# Reshaping a nanobody against UPF0250 protein EDC56_1806

A glutamate stood among the valines of a helix, a negative charge in an otherwise greasy patch. It marked the site on the target, UPF0250 protein EDC56_1806 from Gammaproteobacteria. All structures and binding verdicts here were computed rather than measured.

Target sequence: MSKAPQDPPKIEFPCDYLIKVIGDAEHDFPVVVCEVMAKHDESFDGQFTVRNSGKGTFASVNVTITATGEIQLAAIHADLQATGRVRMVI

Starting nanobody (VHH), numbered sequentially rather than by an antibody scheme: EVQLVESGGGVVQPGGSLRLSCAASGFTIDDYSMEWVRQAPGKGPEWVSSIAARVNVTLYADSVKGRFTISRDNSKNTLYLQMNSLRPEDTALYYCARGRSVYDAPRSPRYKYSSQGTLVTVSS

Structure prediction before any mutation:
């Protein structure tokens, strides 16, 4: 039986970490996302998937990185926002 | 001074192949996204392909997917476009352009630096 609190499980690093980056569907958006990932994860292999909204106005770029800690993830988030191209990061 | 000098254009029959080169000077090609753009006679510029800075992520316009391959050789500071299975509608002036860096503001010019262009004619 479990009395565990409602908190989500803690992430143990290093780990594979999926990031979903949503922004305007310009042709270079996946390149912009992948360049941020490559800056912060030396092992990043450049693999991604992309899903466009029904009208093609927005794209979700999905990438998996090797996450090494919360400082790295915060830096990734900050650089993604700094591009001015990102509407949401999940 | 930033310069991009392209070469490799010419006349080729449908189904043929060409390889375009774009030699960069004044910057390290691996530090920027790089793009190929084409302009057919009487038409506006059409994006063809991009390659990301620092990582081998490549993108293609639907019209060229499966036929064209973008690459770079960092030791020669040179961008390439391998064009296979060429069609008459690929006839255009092709030029390379330095894209925005990953740290550029979103309003930075997309094609601030580009080459003059090399003509590719696909005709039987």
């Amino acid at each position: 039986m479990s009395k565990a609190p409602q908190d989500p499980p803690k992430i143990e690093f290093p780990c594979d970490y999926l990031i979903k980056v949503i922004g305007d569907a310009e042709h270079d958006f996946p390149v912009v996302v992948c360049e941020v990932m490559a800056k912060h994860d030396e092992s990043f292999d450049g693999q991604f998937t992309v899903r466009n909204s029904g009208k093609g106005t927005f794209a979700s770029v999905n990438v998996t990185i090797t996450a090494t800690g919360e400082i790295q993830l915060a830096a990734i988030h900050a650089d993604l926002q700094a591009t001015g191209r990102v509407r949401m990061v999940i | 001074e930033v310069q991009l000098v392209e070469s490799g254009g010419g006349v080729v029959q449908p189904g043929g192949s060409l390889r375009l080169s774009c030699a960069a000077s004044g910057f390290t090609i691996d530090d920027y996204s790089m793009e190929w753009v084409r302009q057919a006679p009487g038409k506006g510029p059409e994006w063809v392909s991009s390659i990301a800075a620092r990582v081998n992520v490549t993108l293609y316009a639907d019209s060229v997917k499966g036929r064209f391959t973008i690459s770079r050789d960092n030791s020669k500071n040179t961008l390439y476009l391998q064009m296979n299975s060429l069609r008459p509608e690929d006839t255009a002036l092709y030029y390379c352009a330095r894209g925005r860096s990953v740290y550029d503001a979103p309003r930075s010019p997309r094609y601030k630096y580009s080459s003059q262009g090399t003509l590719v004619t696909v005709s039987s």

In the starting model, that glutamate, target E35, lay against binder A52, A53 and V102. Binder V55, V57 and L59 covered neighboring nonpolar surface, while binder R100 and R110 formed salt bridges with target D28. Each step applied one or more swaps to the baseline, the best design so far.

## R100F

For binding to the target, R100F was predicted to be beneficial. The arginine had paired with target D28 but also sat near the positive target R85. Phenylalanine instead packed against target V32, E35 and T83, suggesting that nonpolar contact and relief from repulsion outweighed the salt bridge. The variant became the baseline.

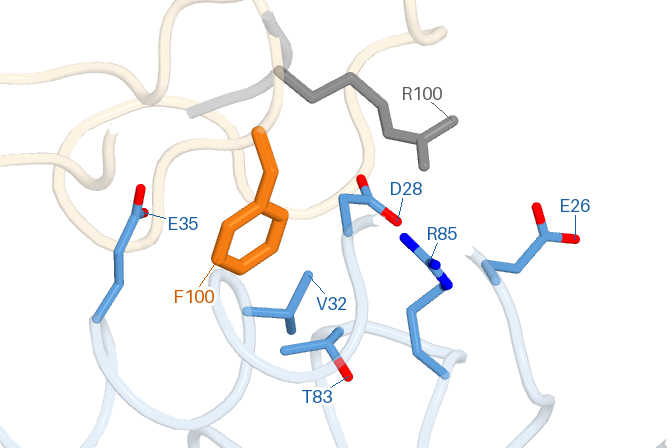
R100F, with the old side chain gray, the new one orange, and target residues including D28, V32, T83 and R85 blue. Here and below, any dashes link polar atoms that lie close in one sampled model; the text counts only contacts that most of the models share.

## L59K + R107V + R110A

Applied to this binder, L59K + R107V + R110A was predicted to be strongly detrimental. The variant could not be placed reliably. L59 had covered target P30, V31 and F48, R110 had paired with target E26 and D28, and R107 had lacked a steady partner. Putting charge on a nonpolar patch and removing salt bridges were both plausible costs.

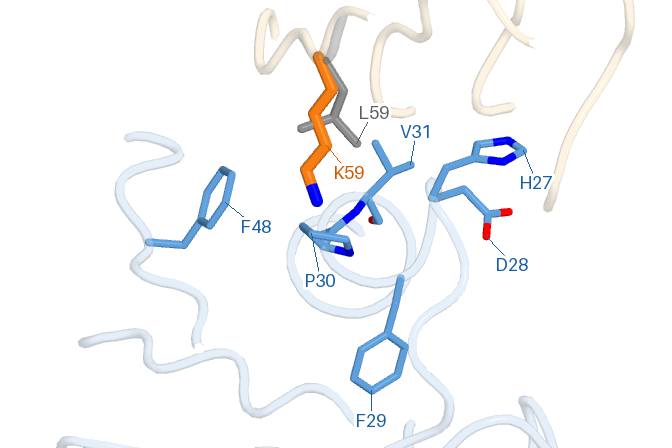
L59K laid onto the earlier pose, near target P30, V31 and F48.

## R107P

R107P was expected to lower affinity. The arginine had made no lasting contact, and proline only grazed target A82. Elsewhere, binder R110 gained packing against target D28, but binder E35 lost a hydrogen bond to target H27. Proline restricts the backbone, so the cost may have come through loop shape.

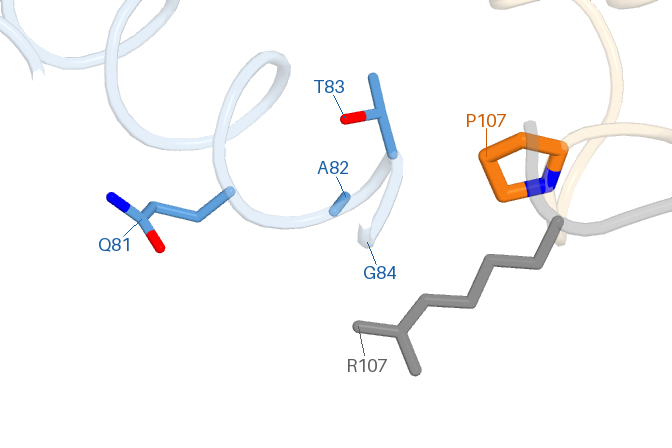
R107P beside target Q81, A82, T83 and G84.

## V55L + Y103W + R110N

The predicted affinity of V55L + Y103W + R110N came out behind the baseline. Both enlarged side chains reached further: L55 added target C34 to A38 and F44, and W103 added target E35 and A38 to K39. N110, however, only brushed target R85, and losing the salt bridges to target E26 and D28 may have outweighed the extra packing.

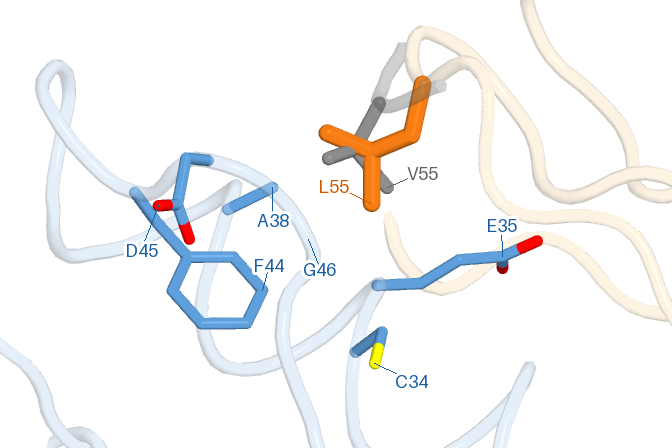
V55L among target C34, A38 and F44.

## Y103D + A105P + R107P

The computed binding call for Y103D + A105P + R107P was a large loss. Position 103 exchanged packing against target K39 for a salt bridge with it, P105 skimmed target A82, and P107 found no partner. Binder F100 also lost contact with target E35. An exposed ion pair may have been a poor substitute for the ring, though the prolines could have shared the blame.

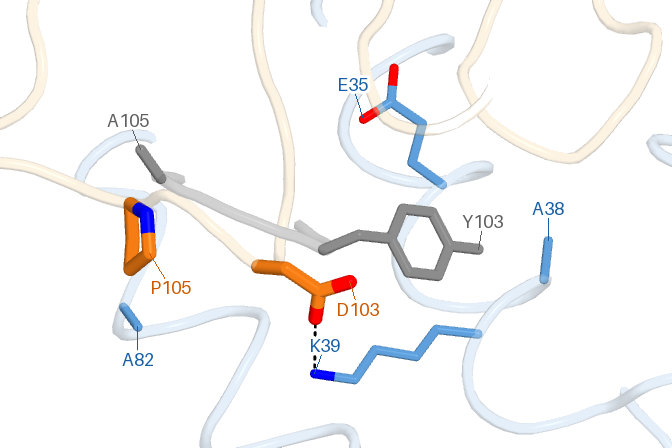
Y103D and A105P with target E35, A38, K39 and A82.

## S33D + A52L + Y103D

For modelled binding, S33D + A52L + Y103D was severely detrimental. No dependable pose emerged. A52 had fitted against target V31 and E35, with S33 at their edge, so leucine may have crowded the helix while D33 repelled the glutamate. The tyrosine that had rested on target K39 was gone too.

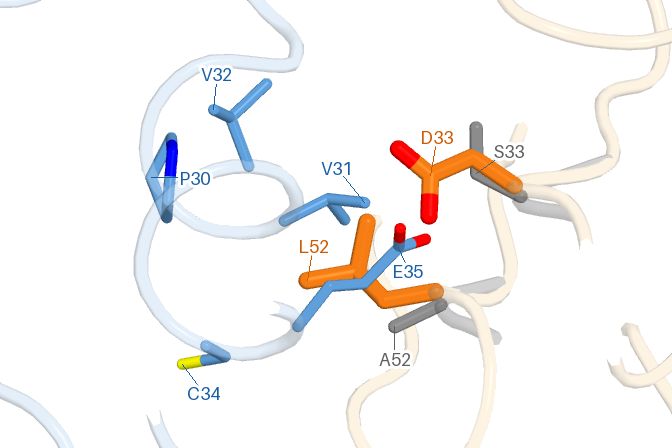
A52L and S33D laid onto the earlier pose, near target V31 and E35.

## D30S + A105P + P106D

Applied to the baseline, D30S + A105P + P106D was predicted to benefit binding. None of these positions touched the target steadily, before or after. Binder L59 and R110 gained packing against target D28, while binder E35 lost its hydrogen bond to target H27. The contacts did not clearly explain the gain. All three swaps were carried forward.

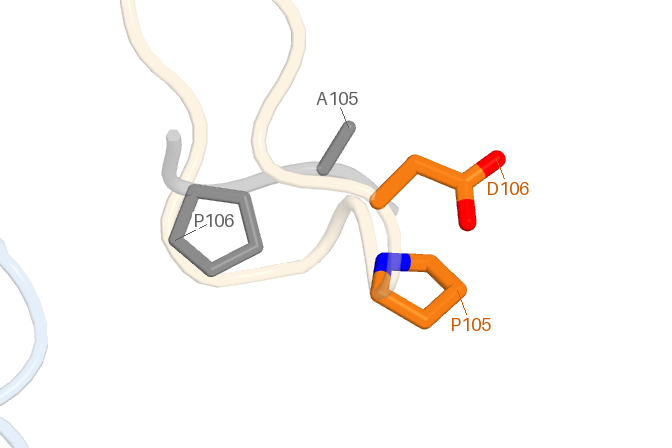
P106D and A105P, with the old binder laid onto the new pose.

## L59Y

L59Y was expected to lower affinity sharply. Tyrosine kept the leucine's contacts with target P30 and F48 but traded D28 and V31 for H27 and V50. Binder A52, V55 and F100 lost contact with target V31, F44 and E35, respectively. The larger ring apparently disturbed the fit well beyond its own position.

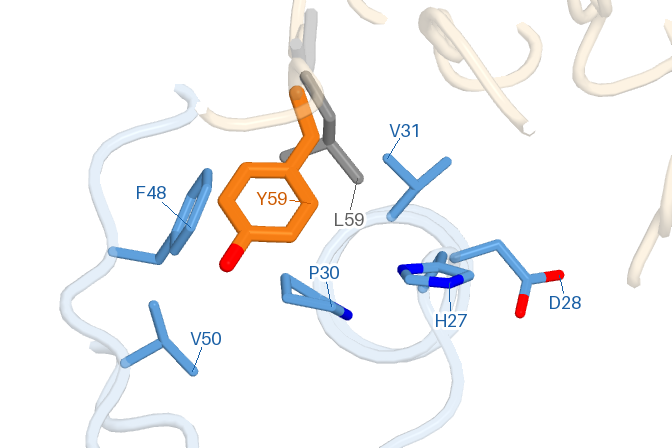
L59Y among target H27, P30, V31, F48 and V50.

## I29F + D104N + R107P

The computed affinity of I29F + D104N + R107P came out ahead. R107 had by now paired with target D79 while lying near the like-charged K39; proline did neither. Positions 29 and 104 remained without steady contacts. At target E35, binder R54 gained a backbone hydrogen bond, V102 lost one, and A53 lost its packing. All three swaps joined the baseline. Since R107P alone had fared worse earlier, either its effect depended on its neighbors or the other swaps compensated.

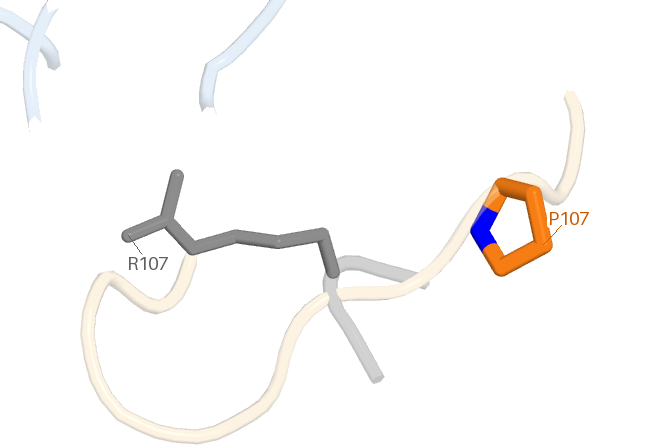
R107P, with the old binder laid onto the new pose.

## A53K + N56K + V102K

The predicted binding call for A53K + N56K + V102K was a heavy loss. The variant's placement was uncertain. A53 had made a backbone hydrogen bond to target E35, N56 had grazed target D45, and V102 had rested on target V36 and K39. Despite the nearby acids, lysines may have been too long, and K102 risked repelling target K39.

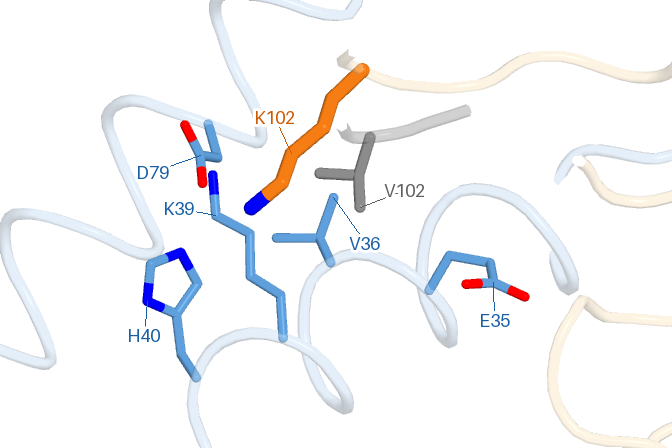
V102K laid onto the earlier pose, near target E35, V36 and K39.

## A53H + V55Y + F100N

For binding, A53H + V55Y + F100N was predicted to be highly detrimental. Without a trustworthy pose, only the old contacts offered clues. Rings replaced A53 beside target E35 and V55 against target C34, A38 and F44, possibly crowding both spots. Small, polar asparagine probably could not reproduce the packing of F100 on target V32 and T83.

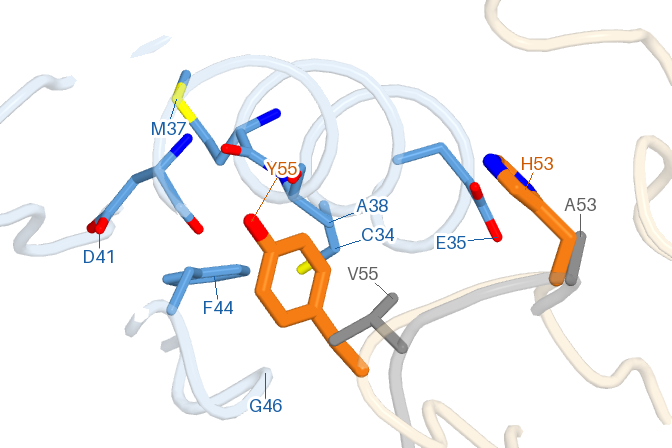
V55Y and A53H laid onto the earlier pose, near target C34, E35, A38 and F44.

## F100W

Applied to this binder, F100W was predicted to be detrimental. Tryptophan still lay against target V32 and T83 but lost the contact with target E35. This single swap suggested that shape mattered as well as aromatic character, with the smaller phenyl ring fitting better.

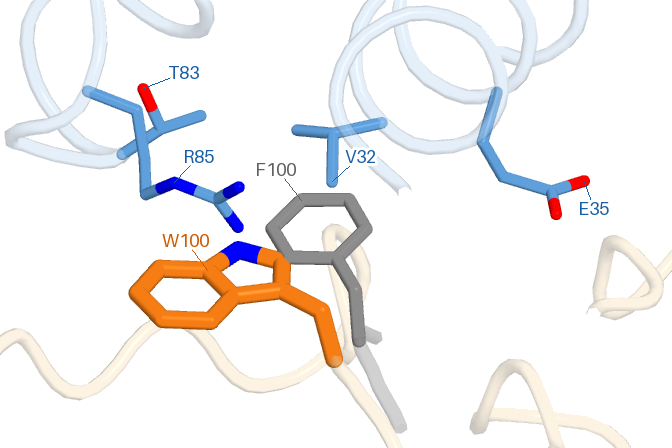
F100W with target V32, E35, T83 and R85.

## A52S + Y103P + R110P

A52S + Y103P + R110P was expected to reduce affinity greatly. Serine preserved the contact with target E35, but P103 scarcely reached target K39, and P110 gave up the salt bridges to target E26 and D28. Binder V55 and F100 also lost target C34 and T83, respectively. New contacts from binder E35 and R54 apparently could not compensate.

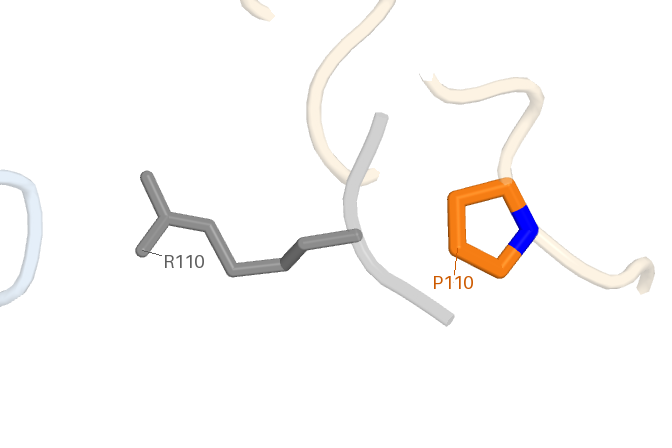
R110P, with the old binder laid onto the new pose.

## A53Y + V55S + V102K

The modelled affinity of A53Y + V55S + V102K came out far behind. No convincing complex was obtained. Tyrosine may have been too bulky beside target E35, serine too small and polar for target C34, A38 and F44, and lysine ill suited to target V36 and K39. Their separate effects could not be resolved.

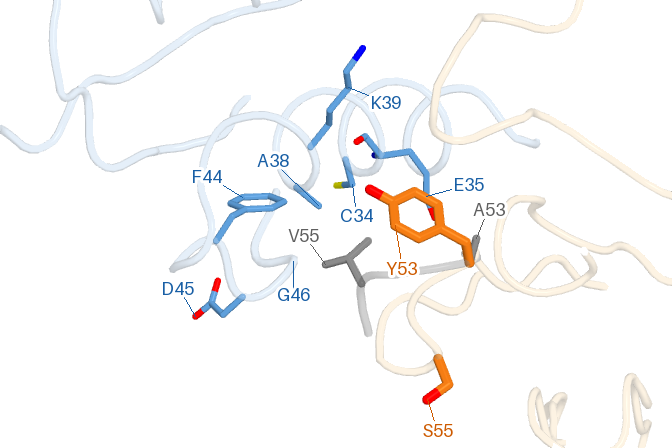
V55S and A53Y laid onto the earlier pose, near target C34, E35, A38 and F44.

## V102P

The computed binding call for V102P was essentially no change. Proline kept the valine's packing against target V36 and K39, adding contact with target E35 and a backbone hydrogen bond to K39. Binder F100 also reached target V36. Either compact, nonpolar residue seemed acceptable, and the baseline kept valine.

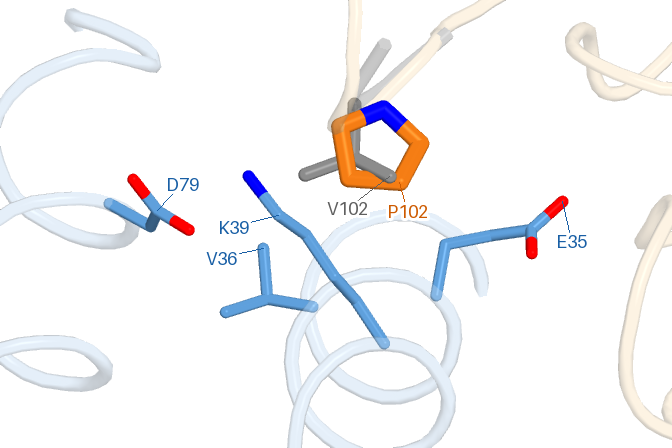
V102P with target E35, V36, K39 and D79.

## F100R + P105A + D106S

For predicted binding, F100R + P105A + D106S was detrimental. Arginine formed salt bridges with target E26 and D28, but left the V32, E35 and T83 patch and lay against the positive target R85. Positions 105 and 106 still had no steady partners. The result agreed with the first step, although the accompanying swaps may have contributed.

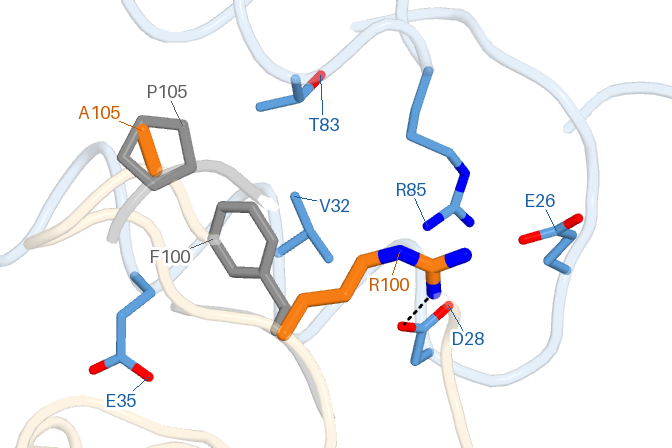
F100R and P105A with target E26, D28, V32, T83 and R85.

## Y103D + P109G + K112Q

Applied to the baseline, Y103D + P109G + K112Q was predicted to harm binding. D103 again replaced packing on target K39 with a salt bridge. Positions 109 and 112 made no stable contact in either form, yet binder R110 between them lost its salt bridges to target E26 and D28. A flexible glycine may have loosened the loop that held it in place.

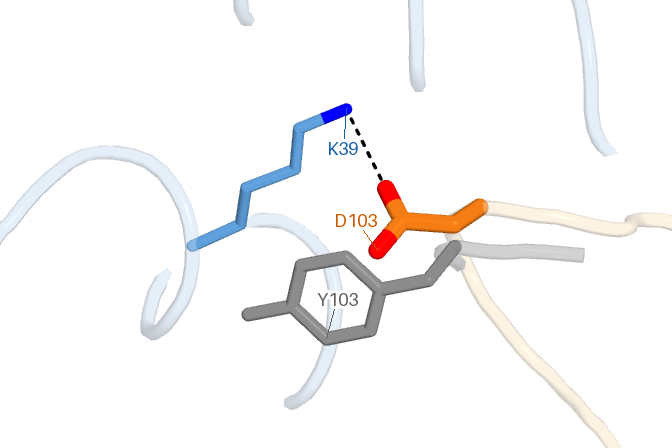
Y103D beside target K39.

## E35H + A52N + L59P

E35H + A52N + L59P in the binder was expected to lower affinity steeply. Its pose remained unresolved. Histidine removed a negative charge near target D28, which in principle could help. Any such relief was probably overwhelmed by a larger residue against target E35 or by losing the leucine that spanned target D28, P30, V31 and F48.

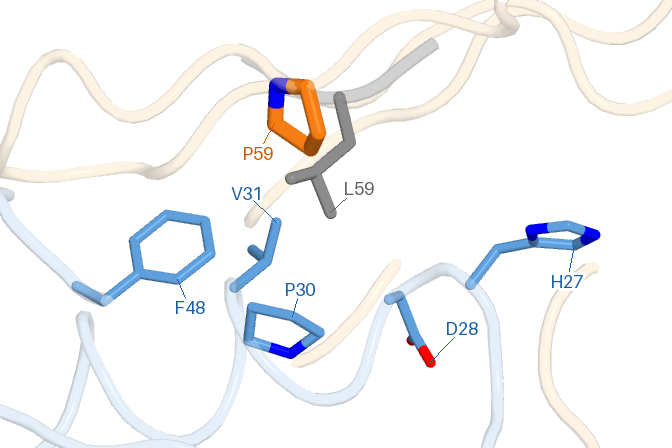
L59P with target H27, D28, P30, V31 and F48.

## S33Y

The predicted binding call for S33Y was a large loss. Serine had only brushed target V31, whereas tyrosine hydrogen-bonded to target D28 and pressed against D28, V31, V32 and E35. Meanwhile, binder A52 and R54 lost their hold on target E35, and binder V55 lost target C34. The ring seemed to win its contacts by displacing more useful ones.

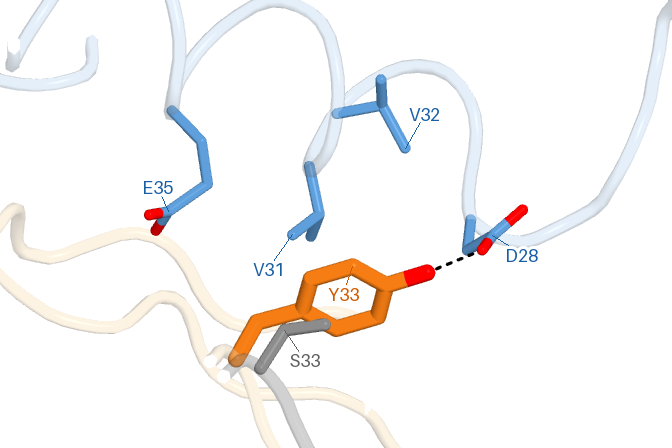
S33Y against target D28, V31, V32 and E35.

## I29F + D30S + R100F + D104N + A105P + P106D + R107P

The best design carried these seven swaps. Its predicted binding was far better than that of the starting nanobody, and its interface was modelled with confidence.

Final sequence: EVQLVESGGGVVQPGGSLRLSCAASGFTFSDYSMEWVRQAPGKGPEWVSSIAARVNVTLYADSVKGRFTISRDNSKNTLYLQMNSLRPEDTALYYCARGFSVYNPDPSPRYKYSSQGTLVTVSS

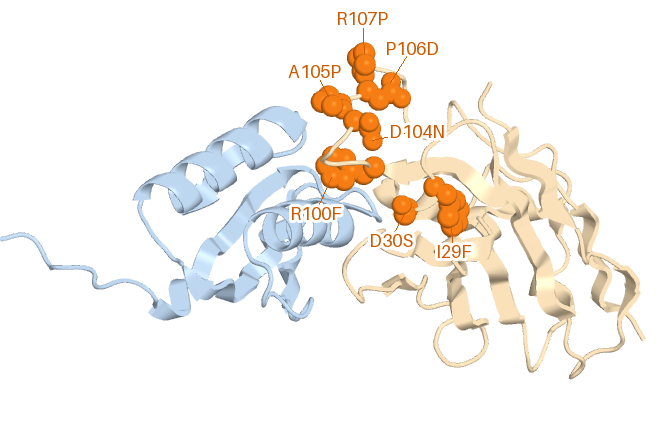
The final complex, with the target pale blue, the binder pale orange, and side chains that differ from the start as orange spheres.

The predictions favored closely fitted nonpolar side chains around the helix bearing target E35. The clearest preferences were phenylalanine over arginine or tryptophan at binder position 100, against target V32, E35 and T83, and leucine over tyrosine at 59, against target P30, V31 and F48. Position 102 accepted valine or proline. Small residues at binder 33, 52 and 53 appeared to leave room for the backbone hydrogen bonds from A53 and R54 to target E35.

Combined swaps gave less direct support for keeping binder V55 against target C34, A38 and F44, Y103 against target K39, and the positive R110 beside target E26 and D28. Binder W47 and V57 also made contacts but were never varied. Loop positions without contacts mattered too, in ways that were hard to foresee.

The predictions disfavored variants that added bulk close to the helix, put lysine on nonpolar patches, or removed the salt bridges of R110. New contacts were no assurance of better predicted binding, especially when they came at the expense of the existing fit.